Editing a minibinder against a Mucilaginibacter DUF4136 protein

The target is a DUF4136 domain-containing protein from Mucilaginibacter, possibly a single domain of it.

Target sequence: MLAACGTMGQIGDSVRFSTSTAKLESALDSLYKNYPEYKIPATWAKYKSSIVKASPFTEDKFFYFKSNPEELYYVVLINDSVMTDDSARTRLAIRAVNRGSDKWILESGLDNDEEEAVIKRFDDEIVSKLRVYTKSKVLKEE

Starting binder: MELKERIEKVIKKANKMLRELIEQLKSVKTEEQLELFIFDIKVFKRQVKRAIKELEEEYKKEKK

Folding the sequences together gives this model.
């Protein structure tokens, strides 16, 4: 329970989908269409501007959870195949969470129990649905 | 494509990504931004490792 947390700059391991970036983007479109509650509400839009886009190689994605607790997840979508001929590897990684303040919580700001809860929520609510929409294998990797 | 040409393309792509990281680093000012930037370095590392593995596999096929 007091084991060392994951890798600096992300919360938990990356979630790798055995699918193309285009298919994962389509799956995200389906997710927001079927579950519009995950869209960032207008009252929380200001928190996006308080976090710097961290990578030229990724796309920023945001997932809102209304309660228990109310949170906004900053996630990045990563094309794993920029330098290779294999186009069926796309990853999602949680970068930070926001609980309604000017300060984002990064991996270094979570204890182990909090980190496990963040990962579990993302897996249970988001990854599970994206796995269905993409019909792809999903693996956890650093 | 010849293996040498494949290597040249990988190096070109790696150089482009590295230049982008160097440029991004100029705008990193806070500890939080630095923590997030270390992740971007890891993304680059993973891309390079995957490319090297692919090149090694191709080389082994040509040697046999």
């Amino acid at each position: 329970m007091l084991a060392a947390c994951g890798t600096m700059g992300q919360i938990g391991d990356s979630v790798r989908f055995s699918t193309s970036t285009a298919k994962l983007e389509s799956a995200l479109d389906s997710l927001y269409k079927n579950y519009p509650e995950y869209k960032i509400p207008a009252t929380w839009a200001k928190y996006k501007s308080s976090i710097v886009k961290a990578s030229p190689f990724t796309e920023d994605k945001f997932f809102y959870f209304k309660s228990n607790p109310e949170e906004l997840y900053y996630v990045v979508l990563i094309n794993d195949s920029v330098m290779t001929d294999d186009s069926a590897r796309t990853r999602l990684a949680i970068r930070a969470v926001n609980r309604g303040s000017d300060k984002w919580i990064l991996e270094s700001g979570l204890d182990n129990d909090e980190e496990e809860a963040v990962i579990k929520r993302f897996d249970d609510e988001i990854v599970s649905k994206l796995r269905v929409y993409t019909k792809s294998k999903v693996l956890k990797e650093e | 494509m010849e293996l040498k040409e494949r290597i040249e393309k990988v190096i070109k792509k790696a150089n482009k990504m590295l230049r982008e990281l160097i440029e991004q680093l100029k705008s990193v000012k806070t500890e939080e931004q630095l923590e997030l930037f270390i992740f971007d370095i890891k993304v680059f590392k993973r891309q390079v490792k995957r490319a090297i593995k692919e090149l090694e596999e191709e080389y082994k096929k040509e040697k046999k």

All structures and outcomes here come from model predictions, and none has been measured experimentally.

Problem: What does E32P+L36V, early in the binder's second helix, do to the starting design, our first incumbent?

Solution: The modelled interface deteriorates, and the incumbent stays. L36 lies against target I51, R95 and L106, whereas the shorter valine reaches only R95. P32 also lets go of most of the contact with target L106, so both edits probably leave this patch less covered.

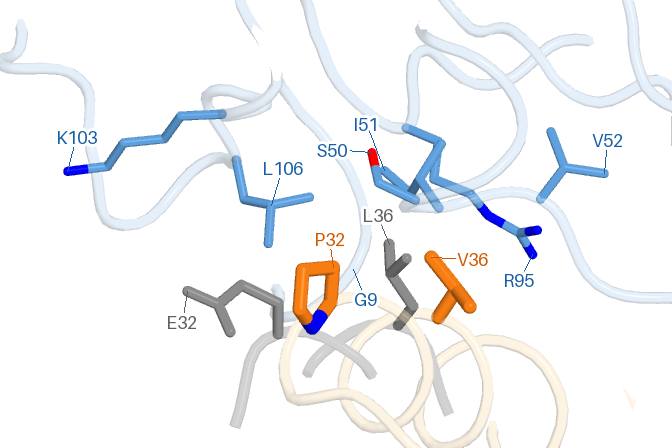
L36V and E32P near target I51, R95 and L106, with old side chains gray, new ones orange and target residues blue. Dashes in these pictures mark polar contacts in a single prediction; the discussion ignores those that don't recur across predictions.

Problem: How does F39Y+D40A, further along that helix, fare?

Solution: It is computed to be unfavorable. Tyrosine's hydroxyl adds a hydrogen bond to target Q10, but contact with target A93 goes. A40 touches target F57 yet cannot replace aspartate's salt bridge to target R95. Either edit could be responsible.

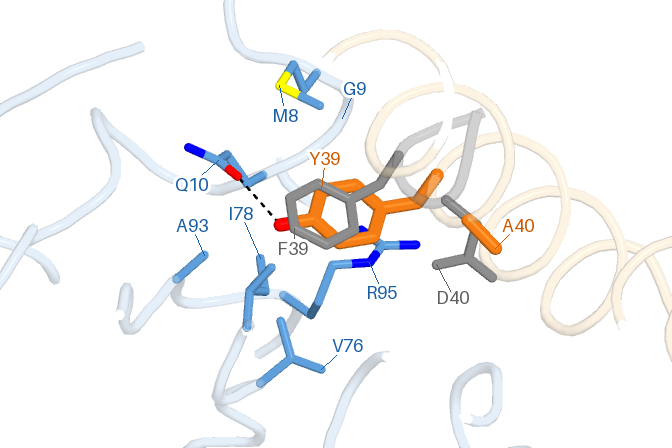
F39Y and D40A with target Q10, A93 and R95.

Problem: What happens with I38W+F39Y+E54D?

Solution: This variant is predicted to weaken binding. Y39 makes the same trade as before, and the bulky W38 finds only target M8, which isoleucine already covers. Near the helix's end, the shorter D54 loses the hydrogen bond to target D85's backbone. Binder E35 also loses its bonds to target S108.

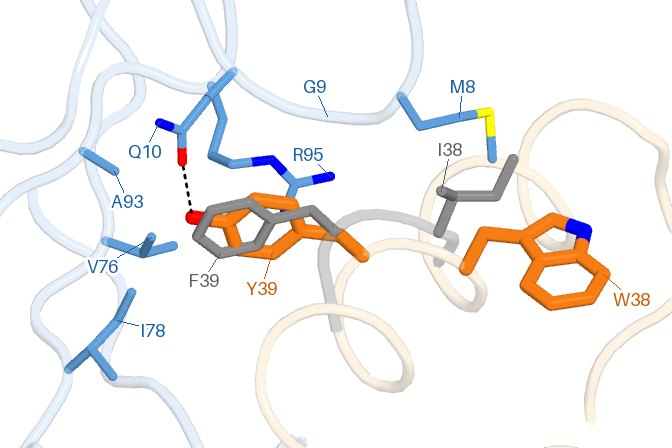
F39Y and I38W beside target M8, G9 and Q10.

Problem: What comes of editing both helices with Q24Y+V43I+Q47R?

Solution: The modelled interface improves, making this variant the incumbent. On the first helix, Q24 hydrogen-bonds to target A54's backbone, whereas tyrosine lies along the target loop from K53 to P56. I43 keeps valine's partners, target F57 and I78, with an extra carbon. R47 retains the bond to target N79's backbone and swaps the one to V82 for one to F57. Broader loop coverage may outweigh the loss of binder D40's salt bridge, though no edit can be credited alone.

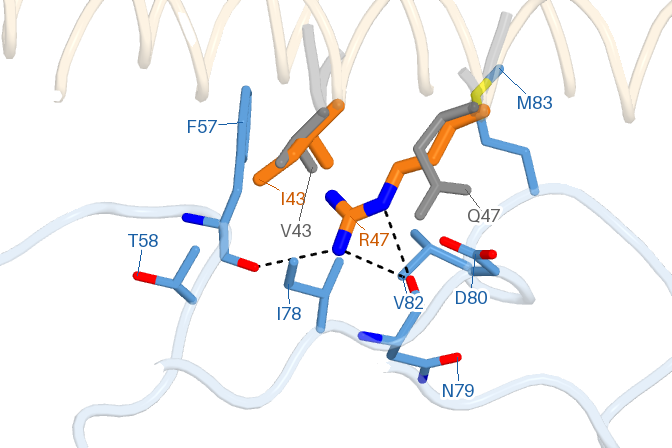
Q47R and V43I among target F57, I78, N79, V82 and M83.

Problem: What if R46E+R50H replaces neighboring arginines on the second helix?

Solution: The modelled interface is essentially unchanged, and the incumbent stays. E46 trades a like-charge neighbor, target R91, for a salt bridge to target R16, but now sits near the acidic target D80. H50 hydrogen-bonds to target R89 while giving up arginine's bonds to D80, T84 and D86. Gains and losses apparently cancel.

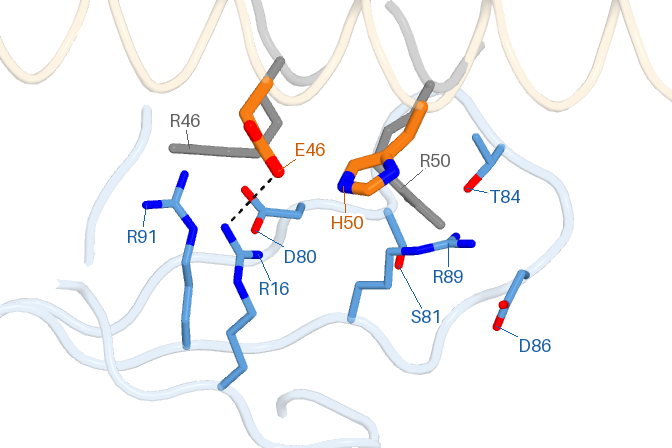
R50H and R46E with target R16, D80, D86, R89 and R91.

Problem: How does Y24R+F44L+R50Q compare?

Solution: It is computed to be strongly unfavorable. R24 abandons the loop that tyrosine covers and brings a positive charge near target R95. Position 44 only grazes the target with either side chain. Q50 makes much the same contacts as the histidine in the preceding variant, so suspicion falls mainly on losing Y24.

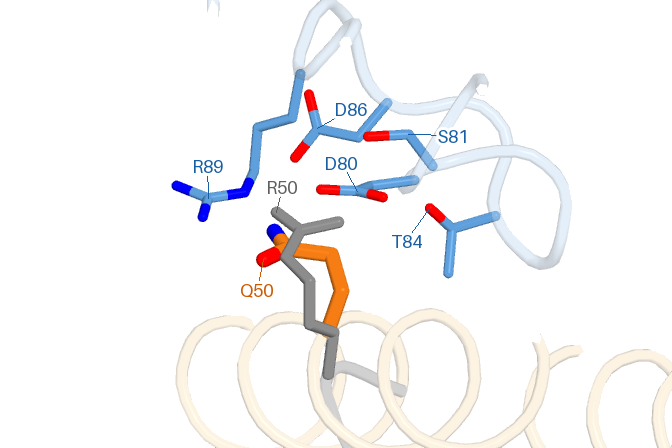
R50Q beside target D80, T84, D86 and R89.

Problem: What is the effect of L21V+E35N?

Solution: The modelled interface deteriorates. V21, on the first helix, still touches target F57. N35 replaces the repulsion from target E107 with a hydrogen bond, but loses glutamate's contact with target M8 and bond to S108. Reach may matter more here than removing a like charge.

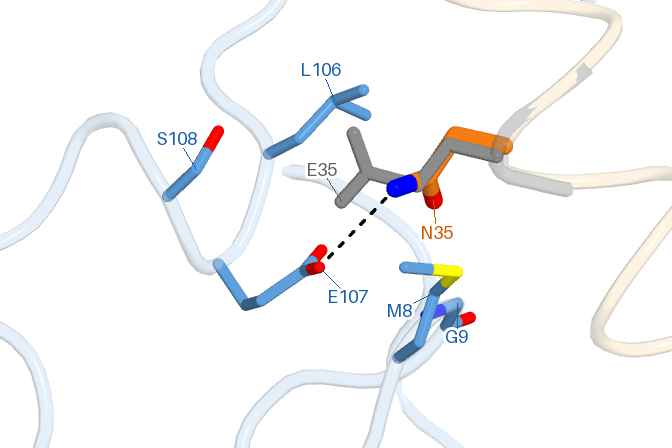
E35N near target M8, E107 and S108.

Problem: Where does K13L+F39A lead?

Solution: It is predicted to strengthen binding and becomes the incumbent. L13, on the first helix, gives up a hydrogen bond to target V82's backbone but offers target M83 a fully nonpolar neighbor. A39 touches only target G9, shedding the ring's contacts with Q10, V76, I78, A93 and R95. Binder D40 regains its salt bridge to target R95. Perhaps the ring crowds this surface, though the leucine could equally explain the gain.

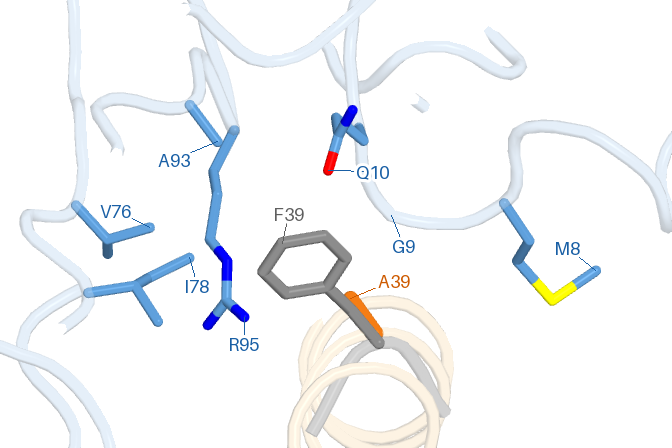
F39A facing target G9, Q10, I78 and R95.

Problem: What does R6Y+L36E do?

Solution: It is computed to be highly unfavorable, and the variant cannot be placed reliably on the target. Tyrosine cannot form the salt bridge that R6, early in the first helix, makes with target D85. Glutamate would put a charge where leucine meets the nonpolar target I51 and L106. Both are plausible causes.

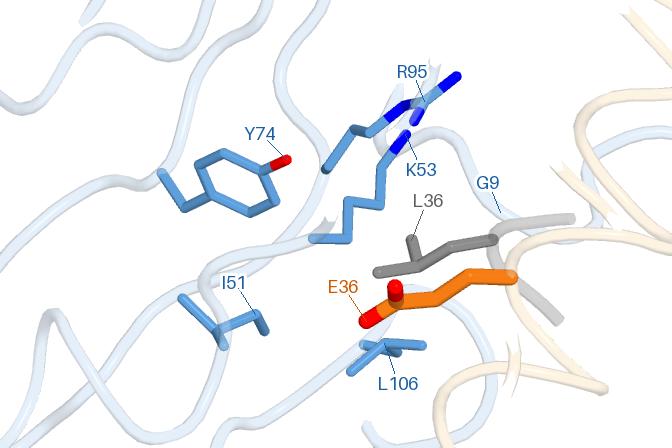
L36E near target I51, R95 and L106, with the variant overlaid on the incumbent's pose.

Problem: How does the interface respond to M17E+R46Y+E54R?

Solution: The modelled interface deteriorates. E17 keeps methionine's partners, target F57 and M83, but sets a charge against these hydrophobic side chains, which is probably costly. Y46 hydrogen-bonds to target R89 and E141 in place of a salt bridge to E141. R54 loses glutamate's hold on target T84 and D85 and merely brushes D86.

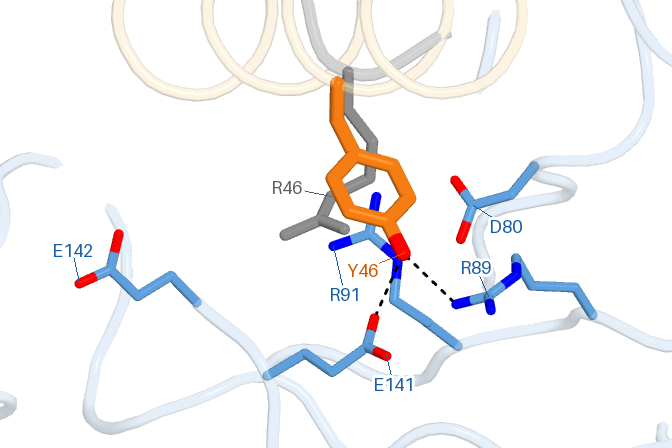
R46Y among target D80, R89, R91 and E141.

Problem: What follows from Q33D+R50N, toward opposite ends of the second helix?

Solution: The pair is computed to be favorable and gives a new incumbent. Q33 has no lasting partner, whereas aspartate forms a salt bridge with target K53. N50 largely withdraws from the target, giving up arginine's bonds but also its repulsion from target R89. Binder R46 now pairs with target D80. Better charge matching is a reasonable explanation, though the edits are not tested separately.

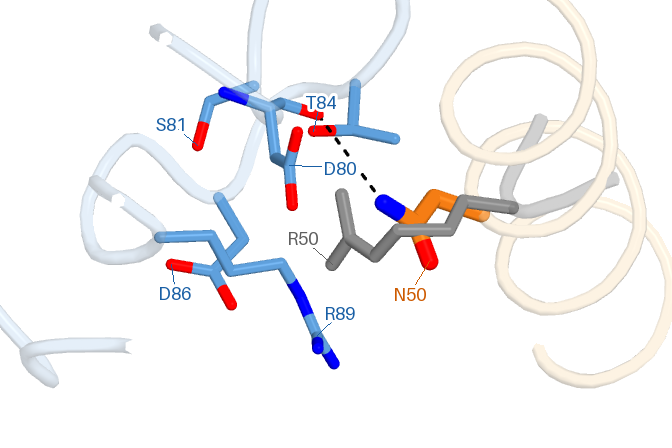
R50N beside target D80, T84, D86 and R89.

Problem: What about E35D+A51I?

Solution: This variant is predicted to weaken binding sharply, and its placement is uncertain. Aspartate keeps the charge but may be too short for glutamate's hydrogen bonds to target S108. Binder A51 sits against target M83, where a branched isoleucine may not fit. Without a dependable pose, both ideas are conjecture.

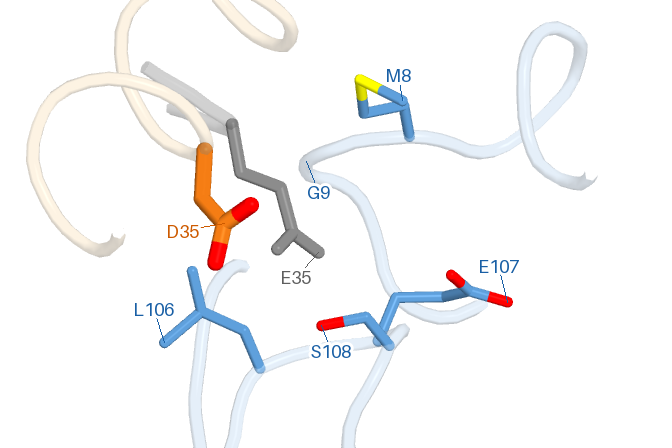
E35D near target M8, L106 and S108, with the variant superimposed on the incumbent's pose.

Problem: How does S27Y+I38W+I43Q turn out?

Solution: The modelled interface deteriorates greatly. Y27, late in the first helix, finds no stable partner, and W38 again meets only target M8. Q43 places a polar amide against target F57 and I78, which likely suit isoleucine better. As in the earlier W38 variant, binder E35 loses contact with target M8, so the large ring may displace it.

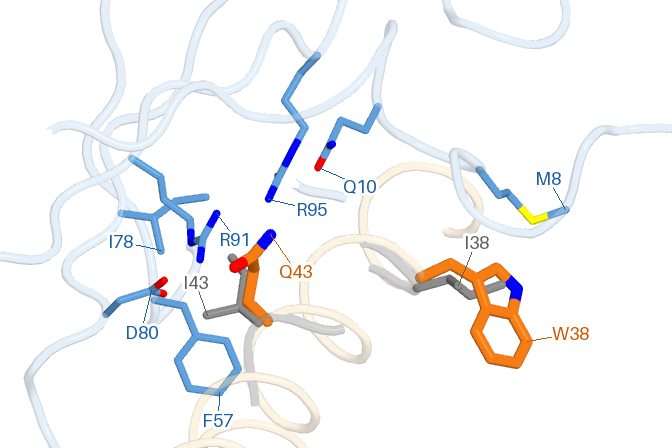
I43Q and I38W with target M8, F57 and I78.

Problem: What results from L13I+E32H?

Solution: The edits are computed to be very unfavorable, leaving no trustworthy model of the complex. In the incumbent, L13 rests on target M83 and E32 on target L106. Isoleucine branches closer to the backbone and histidine adds a ring, but the contacts do not explain so large a drop.

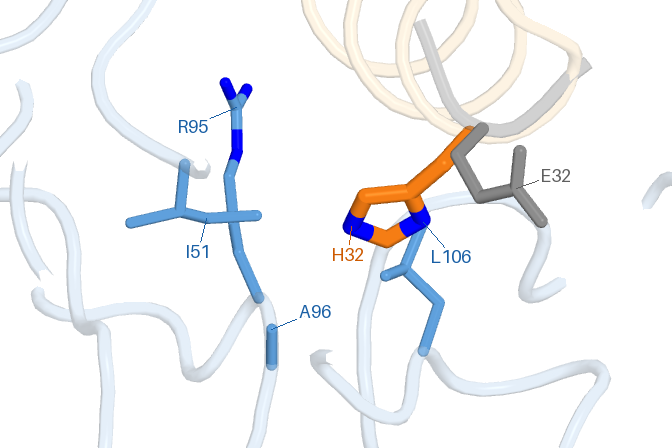
E32H near target I51, R95 and L106, with the variant laid over the incumbent's pose.

Problem: What do the second-helix glutamines of K42Q+V48Q do?

Solution: They are predicted to weaken binding considerably. Neither keeps a steady contact, so K42's hydrogen bond to target C5's backbone and V48's contact with target M83 both vanish. Binder L13 and M17 also leave that methionine, and R6 loses its salt bridge. A polar residue at 48 may unsettle the whole hydrophobic cluster.

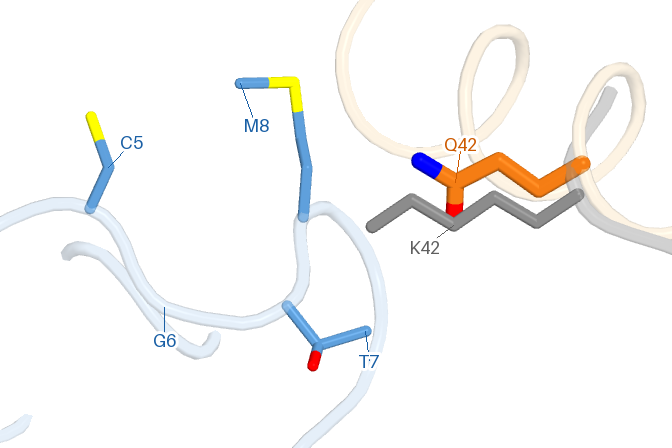
K42Q beside target C5, G6, T7 and M8.

Problem: Where does E35W+L36N+N50M stand against the incumbent?

Solution: The modelled interface deteriorates markedly. W35 covers target M8, G9, L106 and E107 but loses the hydrogen bonds to S108. The small, polar N36 only skims target I51 and R95 and leaves L106. M50 adds contact with target D80 and R89, though these charged residues are unlikely partners for a nonpolar chain.

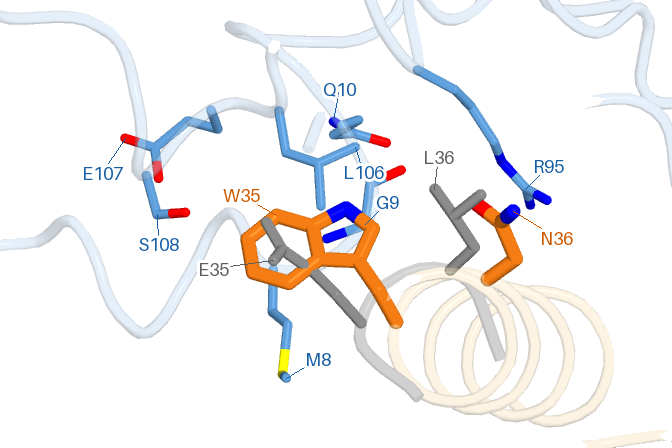
E35W and L36N with target M8, R95, L106 and S108.

Problem: What is the outcome of L36V+A39P+F44S?

Solution: It is computed to be severely unfavorable, with no convincing binding position. Valine shortens the side chain that meets target K53, R95 and L106. Proline, lacking a backbone NH, may kink the second helix where it faces target G9. F44 hardly contacts the target, so any cost of serine might lie in the binder's own fold.

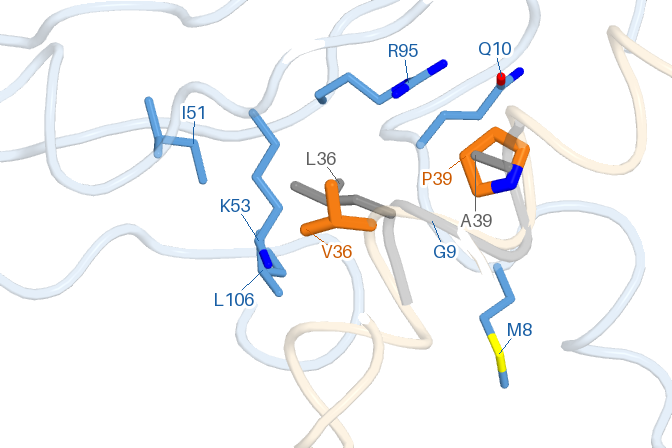
L36V and A39P near target G9, R95 and L106, with the variant placed on the incumbent's pose.

Problem: How does D40S+N50R perform?

Solution: It is predicted to weaken binding substantially. S40 loses aspartate's salt bridge to target R95 and hydrogen bond to S55. R50 recovers its salt bridge to target D86, along with the repulsion from R89. Earlier incumbents carry that arginine, which points toward the serine without isolating it.

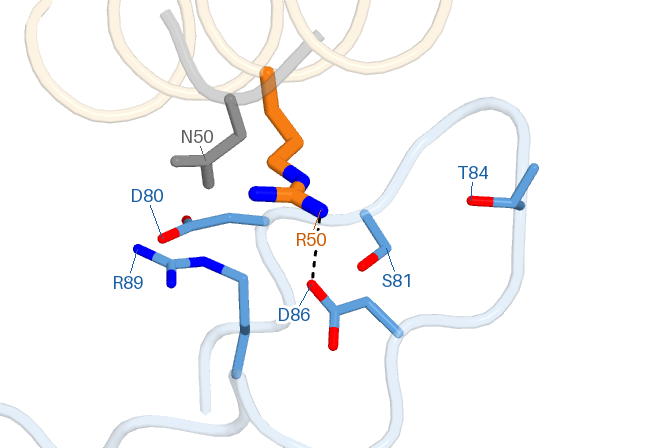
N50R beside target D80, D86 and R89.

The best design is therefore the incumbent carrying K13L+Q24Y+Q33D+F39A+V43I+Q47R+R50N. Its modelled interface is confidently placed and improves greatly on the start.

Final binder: MELKERIEKVIKLANKMLRELIEYLKSVKTEEDLELFIADIKIFKRRVKNAIKELEEEYKKEKK

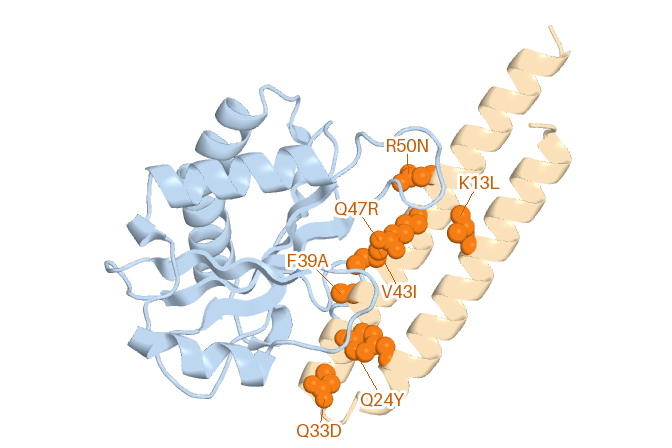
The whole final complex, with the target pale blue, the binder pale orange and the side chains that differ from the start as orange spheres.

What the predictions favor against this target is nonpolar coverage of its F57 and M83 loops, bordered by well-placed polar groups. Because the edits always come in combinations, each preference is an inference. Binder V10, L13, M17, V48 and A51 surround target M83, while M17, L21 and I43 cover target F57. An aromatic at binder position 24 suits the target loop from K53 to P56, and leucine at 36 suits the patch around target R95 and L106. A small residue at 39 appears sufficient opposite target G9.

Among polar contacts, the predictions favor acidic binder residues at 33 and 40 for target K53 and R95, and arginine at 6 for target D85. Binder E35 has the length to bond with target S108, while K42, R47 and E54 hydrogen-bond to the target's backbone. Position 50 needs little contact, and asparagine serves there.

The predictions argue against polar or charged replacements at binder positions 17, 36, 43 and 48, shorter side chains at 35 and 36, tryptophan at 35 or 38, tyrosine or proline at 39, and replacing E32, Y24 or D40.